# Swaps in a nanobody interface against a sigma-70 region 2 domain

## Target and starting design

The target is an RNA polymerase sigma-70 region 2 domain-containing protein from Prolixibacteraceae; the chain used may be one domain of a longer protein. Sigma factors guide bacterial RNA polymerase to promoters.

Target sequence: MTEQEFKNSVLPFSRKLYPMLKRILREEEETRDALQDLIVKLWNKRHELKKCQNQKAYIFTVARNYCFDLLKKKRTARFSENGELLFFNGRSR

The binder is a nanobody of 115 residues, numbered sequentially along the chain shown rather than by an antibody scheme.

Starting binder sequence: EVQLVESGGGLVQAGESLRLSCAASGSISGYLFVGWYRQPPGKQREGVAAILINGRLLYAESVKGRFAISKANAKNTVYLQMNSLRPEDTAVYYCKVQEGETGYWGQGTQVTVSS

The two are predicted to dock like this:
């Protein structure tokens, strides 16, 4: 899969990937960094992505697994006053 | 879109137990979290308990040790076991599932705890 083919396959979904990450991360800069990291992971899987019958399903499977791993790093979680779930790094002070 | 239907609410006396159920119209595996919220009379809706996608459980401090959240993925159902109920637990209880940025809510079930 060429770089242009990859961009055409992935860019239409970036509008949906960013909010998914931001729901966990909350901070804009951290979310942008995570989105870039997710895109790199998808690029590394471009051979499998090219072979998929359903590229959308594959992209979101990779994205959900990425969110699973993000939550493993967020050791502290609590409800805010307005009922939102807030996540914090467990080793950050 | 997923639809959620809560059941199991009712009128009970303080110290009693209730078990709430939330039936989902589709699979509840793979959501970022599933959980229970409540809205006491005249107050804002507040979080009660949640199950995160990685299986981690979370409780509001006010219910910790008294309430237990669980799910049965094969039945597409989320449960809330509420023990040692207090009058302040009186509220409409709502089920929620979070799919990325989109959250889906049930219609709620009333729980009333009399002294």
């Amino acid at each position: 899969m060429t770089e242009q083919e990859f961009k055409n396959s992935v860019l239409p979904f970036s509008r949906k990937l960013y909010p998914m990450l931001k729901r966990i991360l909350r901070e804009e800069e951290e979310t942008r960094d995570a989105l870039q990291d997710l895109i790199v992971k998808l690029w590394n899987k471009r051979h499998e992505l090219k072979k998929c019958q359903n590229q959308k399903a594959y992209i979101f499977t990779v994205a959900r697994n990425y969110c699973f791993d993000l939550l493993k790093k967020k050791r502290t979680a609590r409800f805010s006053e307005n009922g939102e779930l807030l996540f914090f790094n467990g080793r950050s002070r | 879109e997923v639809q959620l239907v809560e059941s199991g609410g009712g009128l009970v006396q303080a110290g009693e137990s209730l078990r709430l159920s939330c039936a989902a119209s589709g699979s509840i595996s793979g959501y970022l979290f599933v959980g229970w919220y409540r809205q006491p009379p005249g107050k804002q809706r507040e979080g009660v308990a949640a199950i995160l996608i990685n299986g981690r459980l979370l409780y509001a401090e006010s219910v910790k040790g008294r309430f237990a959240i669980s799910k049965a993925n094969a039945k597409n159902t989320v449960y809330l076991q509420m023990n040692s109920l207090r009058p302040e637990d009186t509220a409409v209880y709502y089920c929620k599932v979070q799919e990325g940025e989109t959250g889906y809510w049930g219609q709620g079930t009333q729980v009333t705890v009399s002294s």

Structures and binding changes alike are a computational model's predictions, not observations.

The site on the target combines two kinds of surface. Its helices offer nonpolar residues (P19, M20, F60, F68, L71) interspersed with basic ones (K16, R23, R64, K72). Beside them, a strand region offers A77, F79, L85 and F87, along with exposed backbone at K74, R75 and G83.

In the starting model, the binder's F33 (CDR1) lies against L85. In CDR2, L52 meets F87, I53 and N54 both meet F68, and L58 covers A77, R78, F79 and L85. The side chain of R56 hydrogen-bonds to the backbone of K74 and R75. Framework residue Y37 contacts F79 and G83, with a hydrogen bond to the G83 backbone. In CDR3, E101 rests on P19.

Each trial below is compared with the incumbent, the best design so far.

## Trial 1: N54Q

This swap lengthens a polar CDR2 side chain. In the incumbent, N54 sits against the target's F68. One would expect the N54Q variant, compared with the incumbent, to bind the target more weakly, so N54 stays. The model does not settle on a position for Q54, and the F68 contact is no longer assured. A longer, more flexible amide may be harder to hold against an aromatic ring.

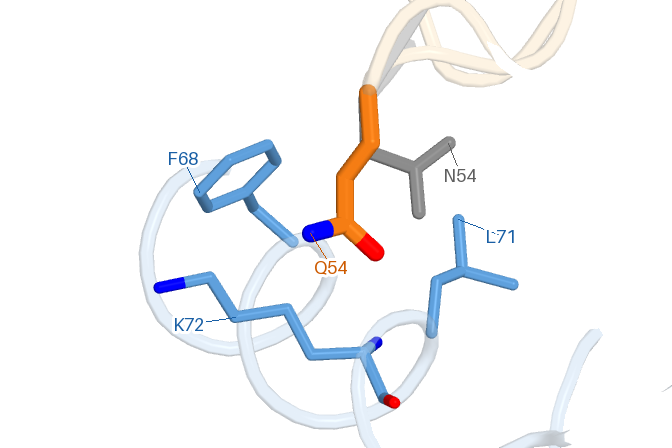
N54Q, with the old side chain in gray, the new one in orange and the target's F68, L71 and K72 in blue. Each close-up shows one of several predicted models, with close polar atoms joined by dashes; the description keeps to bonds found in a majority of the models.

## Trial 2: L32D

L32, in CDR1, makes only light contact with the target's M20, R23, I24, C67 and L71. The swap replaces this nonpolar side chain with an acidic one. The predicted affinity of the L32D variant, set against the incumbent, comes out behind, and L32 is kept. D32 has no reliably modelled position. The likely reason is that a charged group suits these mostly nonpolar neighbors poorly, even with R23 close by.

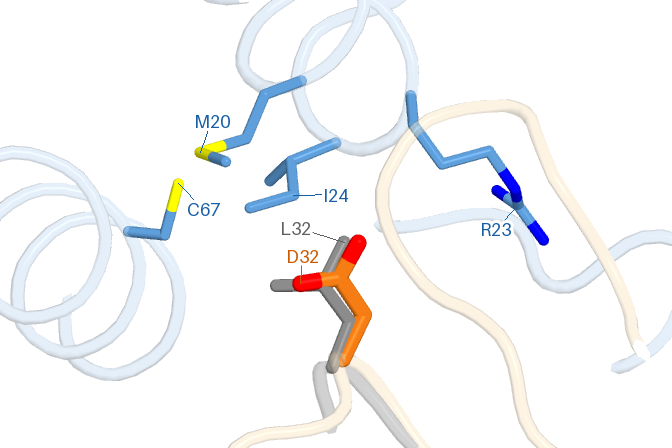
L32D, laid onto the earlier design's pose, with the target's M20, R23, I24 and C67.

## Trial 3: E101D

E101, in CDR3, rests on the target's P19. The swap keeps the negative charge but shortens the side chain. Computed scoring of E101D against the target places it above the incumbent, and D101 is carried forward. D101 still rests on P19, so the listed contacts do not explain the gain.

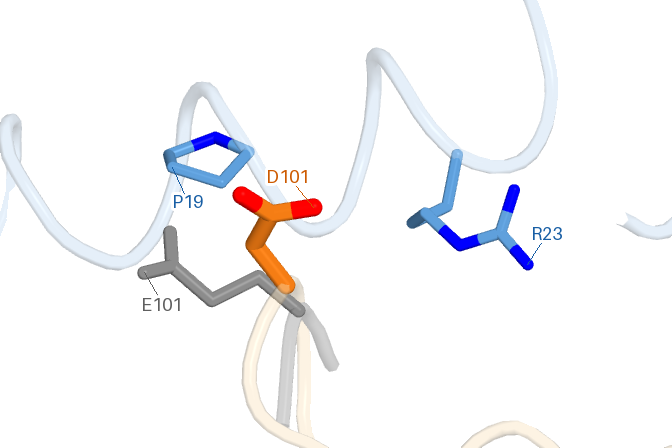
E101D, with the target's P19 and R23.

## Trial 4: N54T

The swap returns to position 54, where N54 touches F68, and trades the amide for a small side chain bearing both a hydroxyl and a methyl group. N54T appears strongly beneficial to binding in the model, and T54 joins the incumbent. T54 reaches F68, L71 and K72, while R56 gains contact with T76. Threonine's methyl group probably suits the nonpolar part of this patch better than asparagine's amide does.

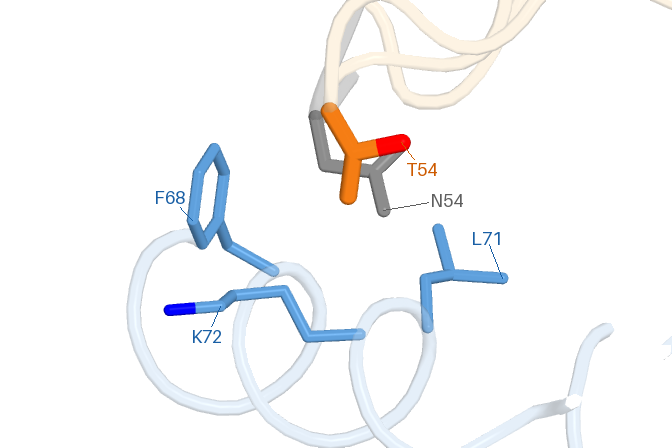
N54T, with the target's F68, L71 and K72.

## Trial 5: G100Q + D101G

Two neighboring CDR3 residues change together. G100 lightly touches M20, and D101 rests on P19; the pair of swaps adds a long polar side chain at 100 and removes the side chain at 101. In the model, the sequence containing G100Q + D101G binds the target far more loosely, and neither swap is kept. Q100 does contact L17, M20 and F60, but G101 only grazes K16 and P19, and A50 loses its contact with L85. The new contacts evidently do not compensate for the losses, though this trial cannot say which swap does the harm.

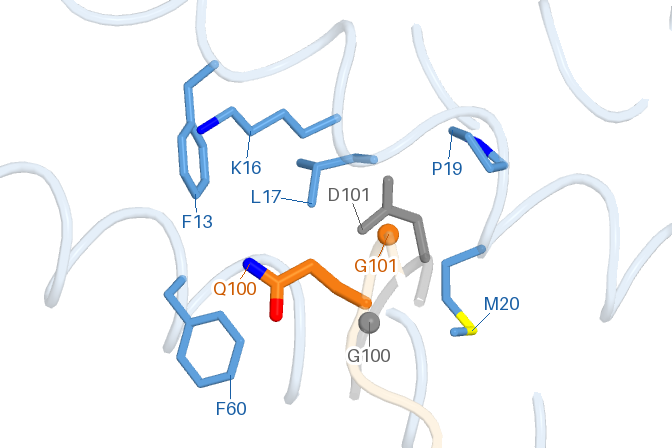
G100Q + D101G, with the target's F13, K16, L17, P19, M20 and F60.

## Trial 6: F33D

F33, in CDR1, now lies against both R23 and L85. The swap puts a small acidic side chain in place of the large aromatic one. One would expect the F33D variant, compared with the incumbent, to bind the target much more weakly, so F33 remains. D33 has no dependable modelled position. With the rest of the interface as it stands, the loss of nonpolar bulk beside L85 is a plausible cause.

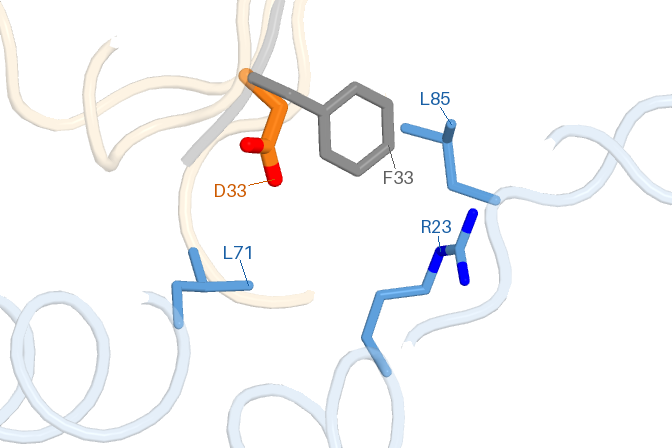
F33D, laid onto the earlier design's pose, with the target's R23, L71 and L85.

## Trial 7: G30V

G30, in CDR1, has no side chain to offer, but its backbone hydrogen-bonds to the target's R64. The swap adds a branched nonpolar side chain. The predicted affinity of the G30V variant, set against the incumbent, comes out about even, and G30 is retained. V30 contacts R64 through packing, with the backbone hydrogen bond no longer listed. One interaction may simply offset the other.

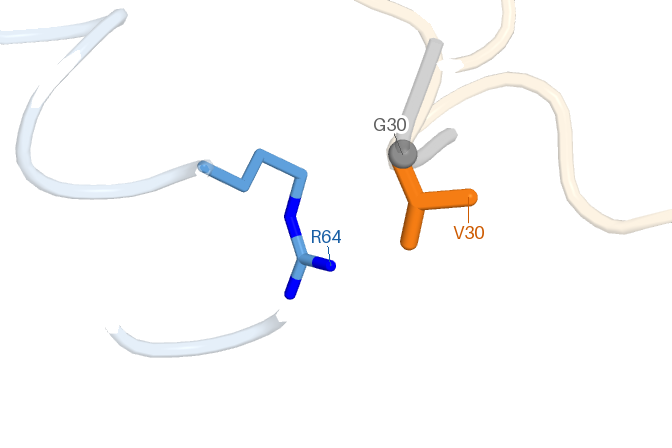
G30V, with the target's R64.

## Trial 8: L52F

L52, in CDR2, packs against the target's F87. The swap substitutes a bulkier aromatic side chain. Computed scoring of L52F against the target places it far below the incumbent, and L52 stays. The model gives F52 no trustworthy placement. The larger ring may not fit the space that leucine fills.

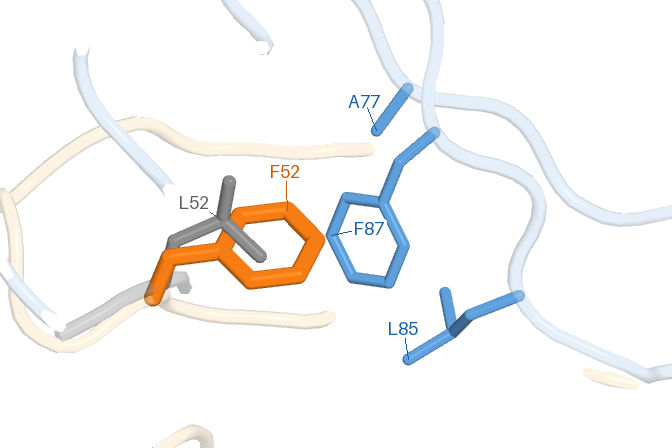
L52F, with the target's A77, L85 and F87.

## Trial 9: R56N

The side chain of R56, in CDR2, hydrogen-bonds to the backbone of K74 and R75 and also packs against T76. The swap leaves a polar but much shorter, uncharged side chain. R56N appears detrimental to binding in the model, and R56 is kept. N56 holds no lasting contact with the target, probably because it is too short to reach what arginine reaches.

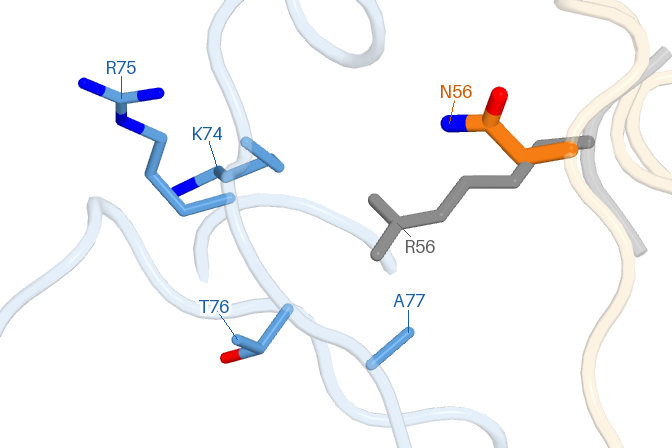
R56N, with the target's K74, R75, T76 and A77.

## Trial 10: D101L

D101 touches P19 in the incumbent. The swap exchanges its short acidic side chain for a larger nonpolar one. In the model, the sequence containing D101L binds the target far more loosely, and D101 is retained. L101 gains contact with K16 and F60 but gives up P19. A plausible reason is the loss of a negative charge close to the basic K16.

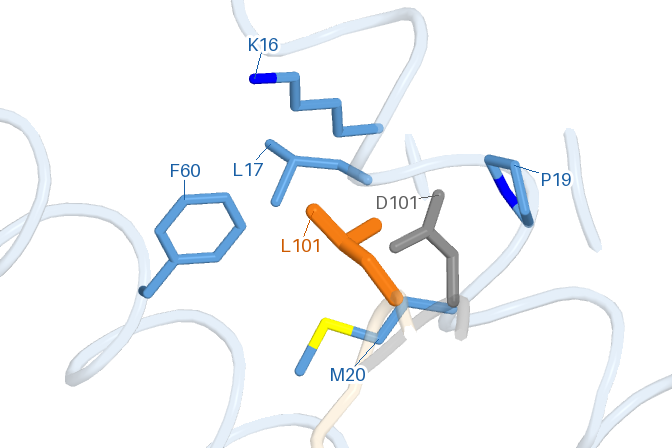
D101L, with the target's K16, L17, P19, M20 and F60.

## Trial 11: F33L

F33 again starts against R23 and L85. This swap keeps the position nonpolar but removes the aromatic ring. One would expect the F33L variant, compared with the incumbent, to bind the target much more weakly, and F33 stays. L33 keeps L85 but loses R23. Elsewhere, E99 gains a salt bridge with R64, while contacts from L32 to M20, A50 to L85 and I53 to R64 disappear. The smaller side chain probably fills the space less well, and the added salt bridge does not make up for it.

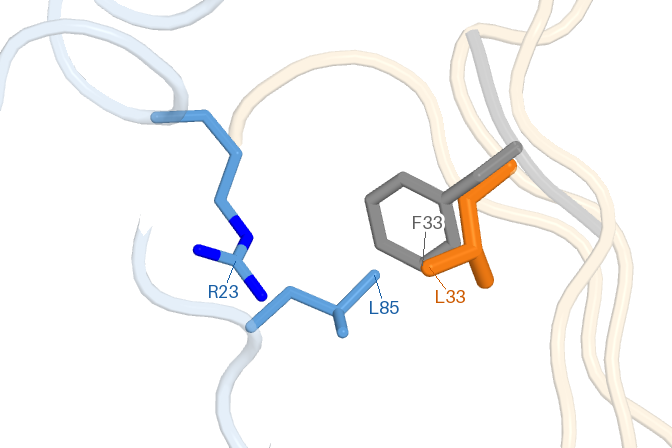
F33L, with the target's R23 and L85.

## Trial 12: L32F

L32 now packs against M20 and C67. The swap offers a larger, aromatic side chain to the same nonpolar surface. The predicted affinity of the L32F variant, set against the incumbent, comes out far behind, so L32 is kept. F32 still touches M20 and C67, but A50 loses L85 and R56 loses T76. The extra bulk may disturb neighboring parts of the interface. K96 also no longer sits near the like-charged R23, a change that should help rather than hurt.

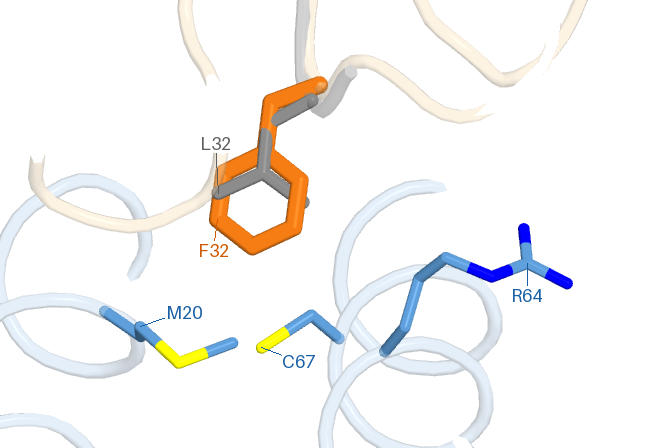
L32F, with the target's M20, R64 and C67.

## Trial 13: F33D + G100Y

F33 contacts R23 and L85, while G100 only skims M20. The pair of swaps places an acid in CDR1 and a large aromatic side chain in CDR3. Computed scoring of F33D + G100Y against the target places it above the incumbent, and both swaps are carried forward.

D33 forms a salt bridge with R23 and still touches L85, while Y100 packs against M20 and F60. A50 gains F79, Q98 gains a hydrogen bond to R23, and D101 shifts from P19 to M20. In exchange, Y37 loses its hydrogen bond to the G83 backbone and L58 loses L85. F33D alone fares far worse in an earlier incumbent, so D33 seems to depend on its partner; G100Y has not been tested alone.

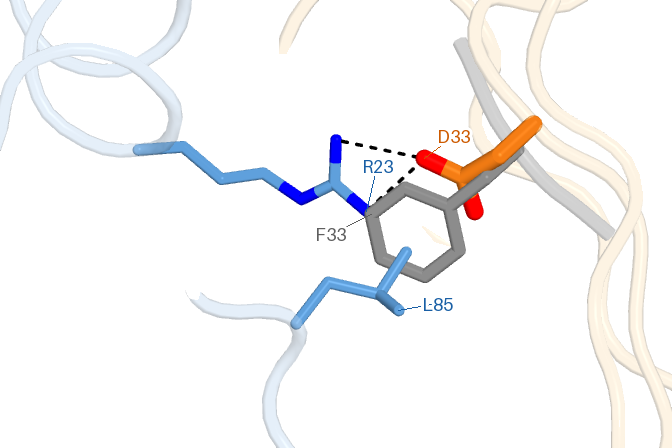
F33D, from the paired swap, with the target's R23 and L85.

## Trial 14: D101G

D101 now contacts K16 and M20. The swap removes its side chain altogether. D101G appears strongly detrimental to binding in the model, and D101 remains. G101 has no confidently modelled contacts. Both the negative charge near K16 and the packing on M20 go with the side chain, which probably accounts for the loss.

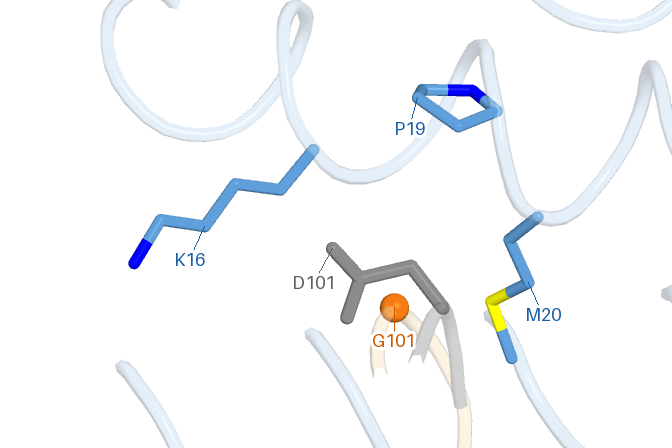
D101G, laid onto the earlier design's pose, with the target's K16, P19 and M20.

## Trial 15: Q98E + Y100G

Q98 packs against R23 and hydrogen-bonds to it, while Y100 covers M20 and F60. The paired swaps make residue 98 acidic and strip residue 100 of its side chain. In the model, the sequence containing Q98E + Y100G binds the target far more loosely, and Q98 and Y100 both stay. Neither new residue has a reliable placement. Losing the tyrosine's aromatic surface is a likely contributor, but the two effects cannot be separated.

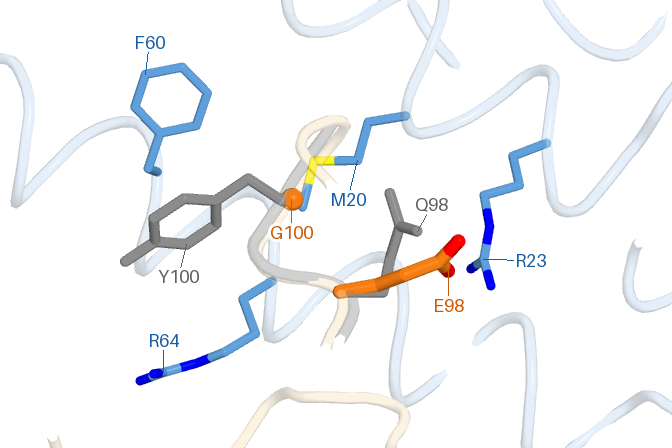
Q98E + Y100G, laid onto the earlier design's pose, with the target's M20, R23, F60 and R64.

## Trial 16: D101N

D101 still contacts K16 and M20. The swap keeps nearly the same size but removes the charge. One would expect the D101N variant, compared with the incumbent, to bind the target much more weakly, and D101 is kept. N101 only grazes R23, and L32 loses C67. Because the two side chains are so close in size, the missing negative charge is the likeliest reason.

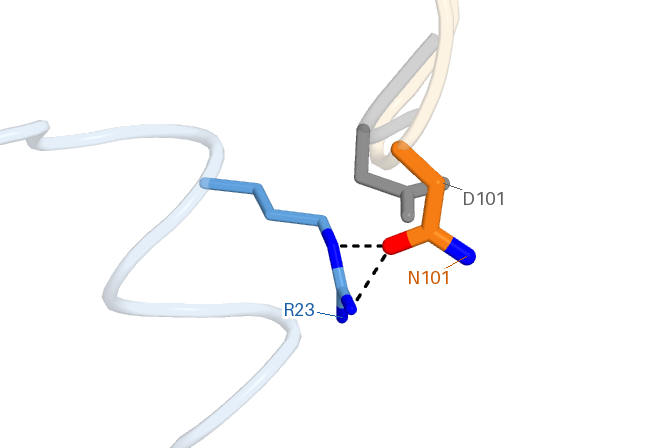
D101N, with the old binder laid onto the new pose, and the target's R23.

## The best design

The best design is the incumbent from trial 13. It carries F33D, N54T, G100Y and E101D relative to the start, and its predicted binding is far stronger. The model is confident of its interface.

Final binder sequence: EVQLVESGGGLVQAGESLRLSCAASGSISGYLDVGWYRQPPGKQREGVAAILITGRLLYAESVKGRFAISKANAKNTVYLQMNSLRPEDTAVYYCKVQEYDTGYWGQGTQVTVSS

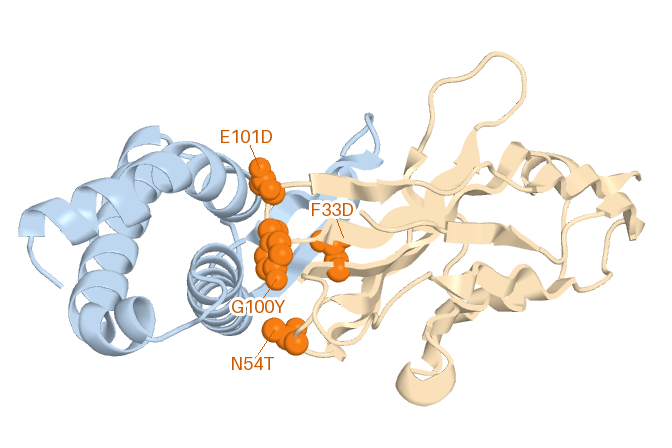
The whole final complex, with the target in pale blue, the binder in pale orange and the side chains that differ from the start as orange spheres.

## What this target wants from a binder

The predictions favor a nonpolar core flanked by well-placed polar and acidic groups. In CDR2, L52 against F87 is best left as leucine, since phenylalanine is predicted to be far worse. Position 54 favors the small, partly nonpolar threonine over asparagine or glutamine near F68, L71 and K72. Position 56 favors arginine, long enough to hydrogen-bond to the K74 and R75 backbone.

In CDR1, position 32 favors leucine beside M20 and C67; both an acid and a bulkier ring lose ground. Position 33 depends on context. Phenylalanine serves when residue 100 is glycine, and aspartate does well alongside Y100, where it can pair with R23. Aspartate without that partner, or leucine in the earlier setting, is predicted to be far worse. Position 30 tolerates valine but gains nothing from it.

In CDR3, position 101 favors a short acidic side chain near K16. Aspartate is predicted to beat glutamate, while leucine, glycine and asparagine all cost heavily. Tyrosine at 100 offers aromatic surface to M20 and F60, and glutamine at 98 can hydrogen-bond to R23, but their separate contributions remain unresolved.

Y37, A50, I53 and L58 also line the modelled interface. They were never varied, so their contacts suggest a role without testing it. Overall, the predictions advise against uncharged replacements at 101, extra bulk at 32 or 52, and a shortened side chain at 56.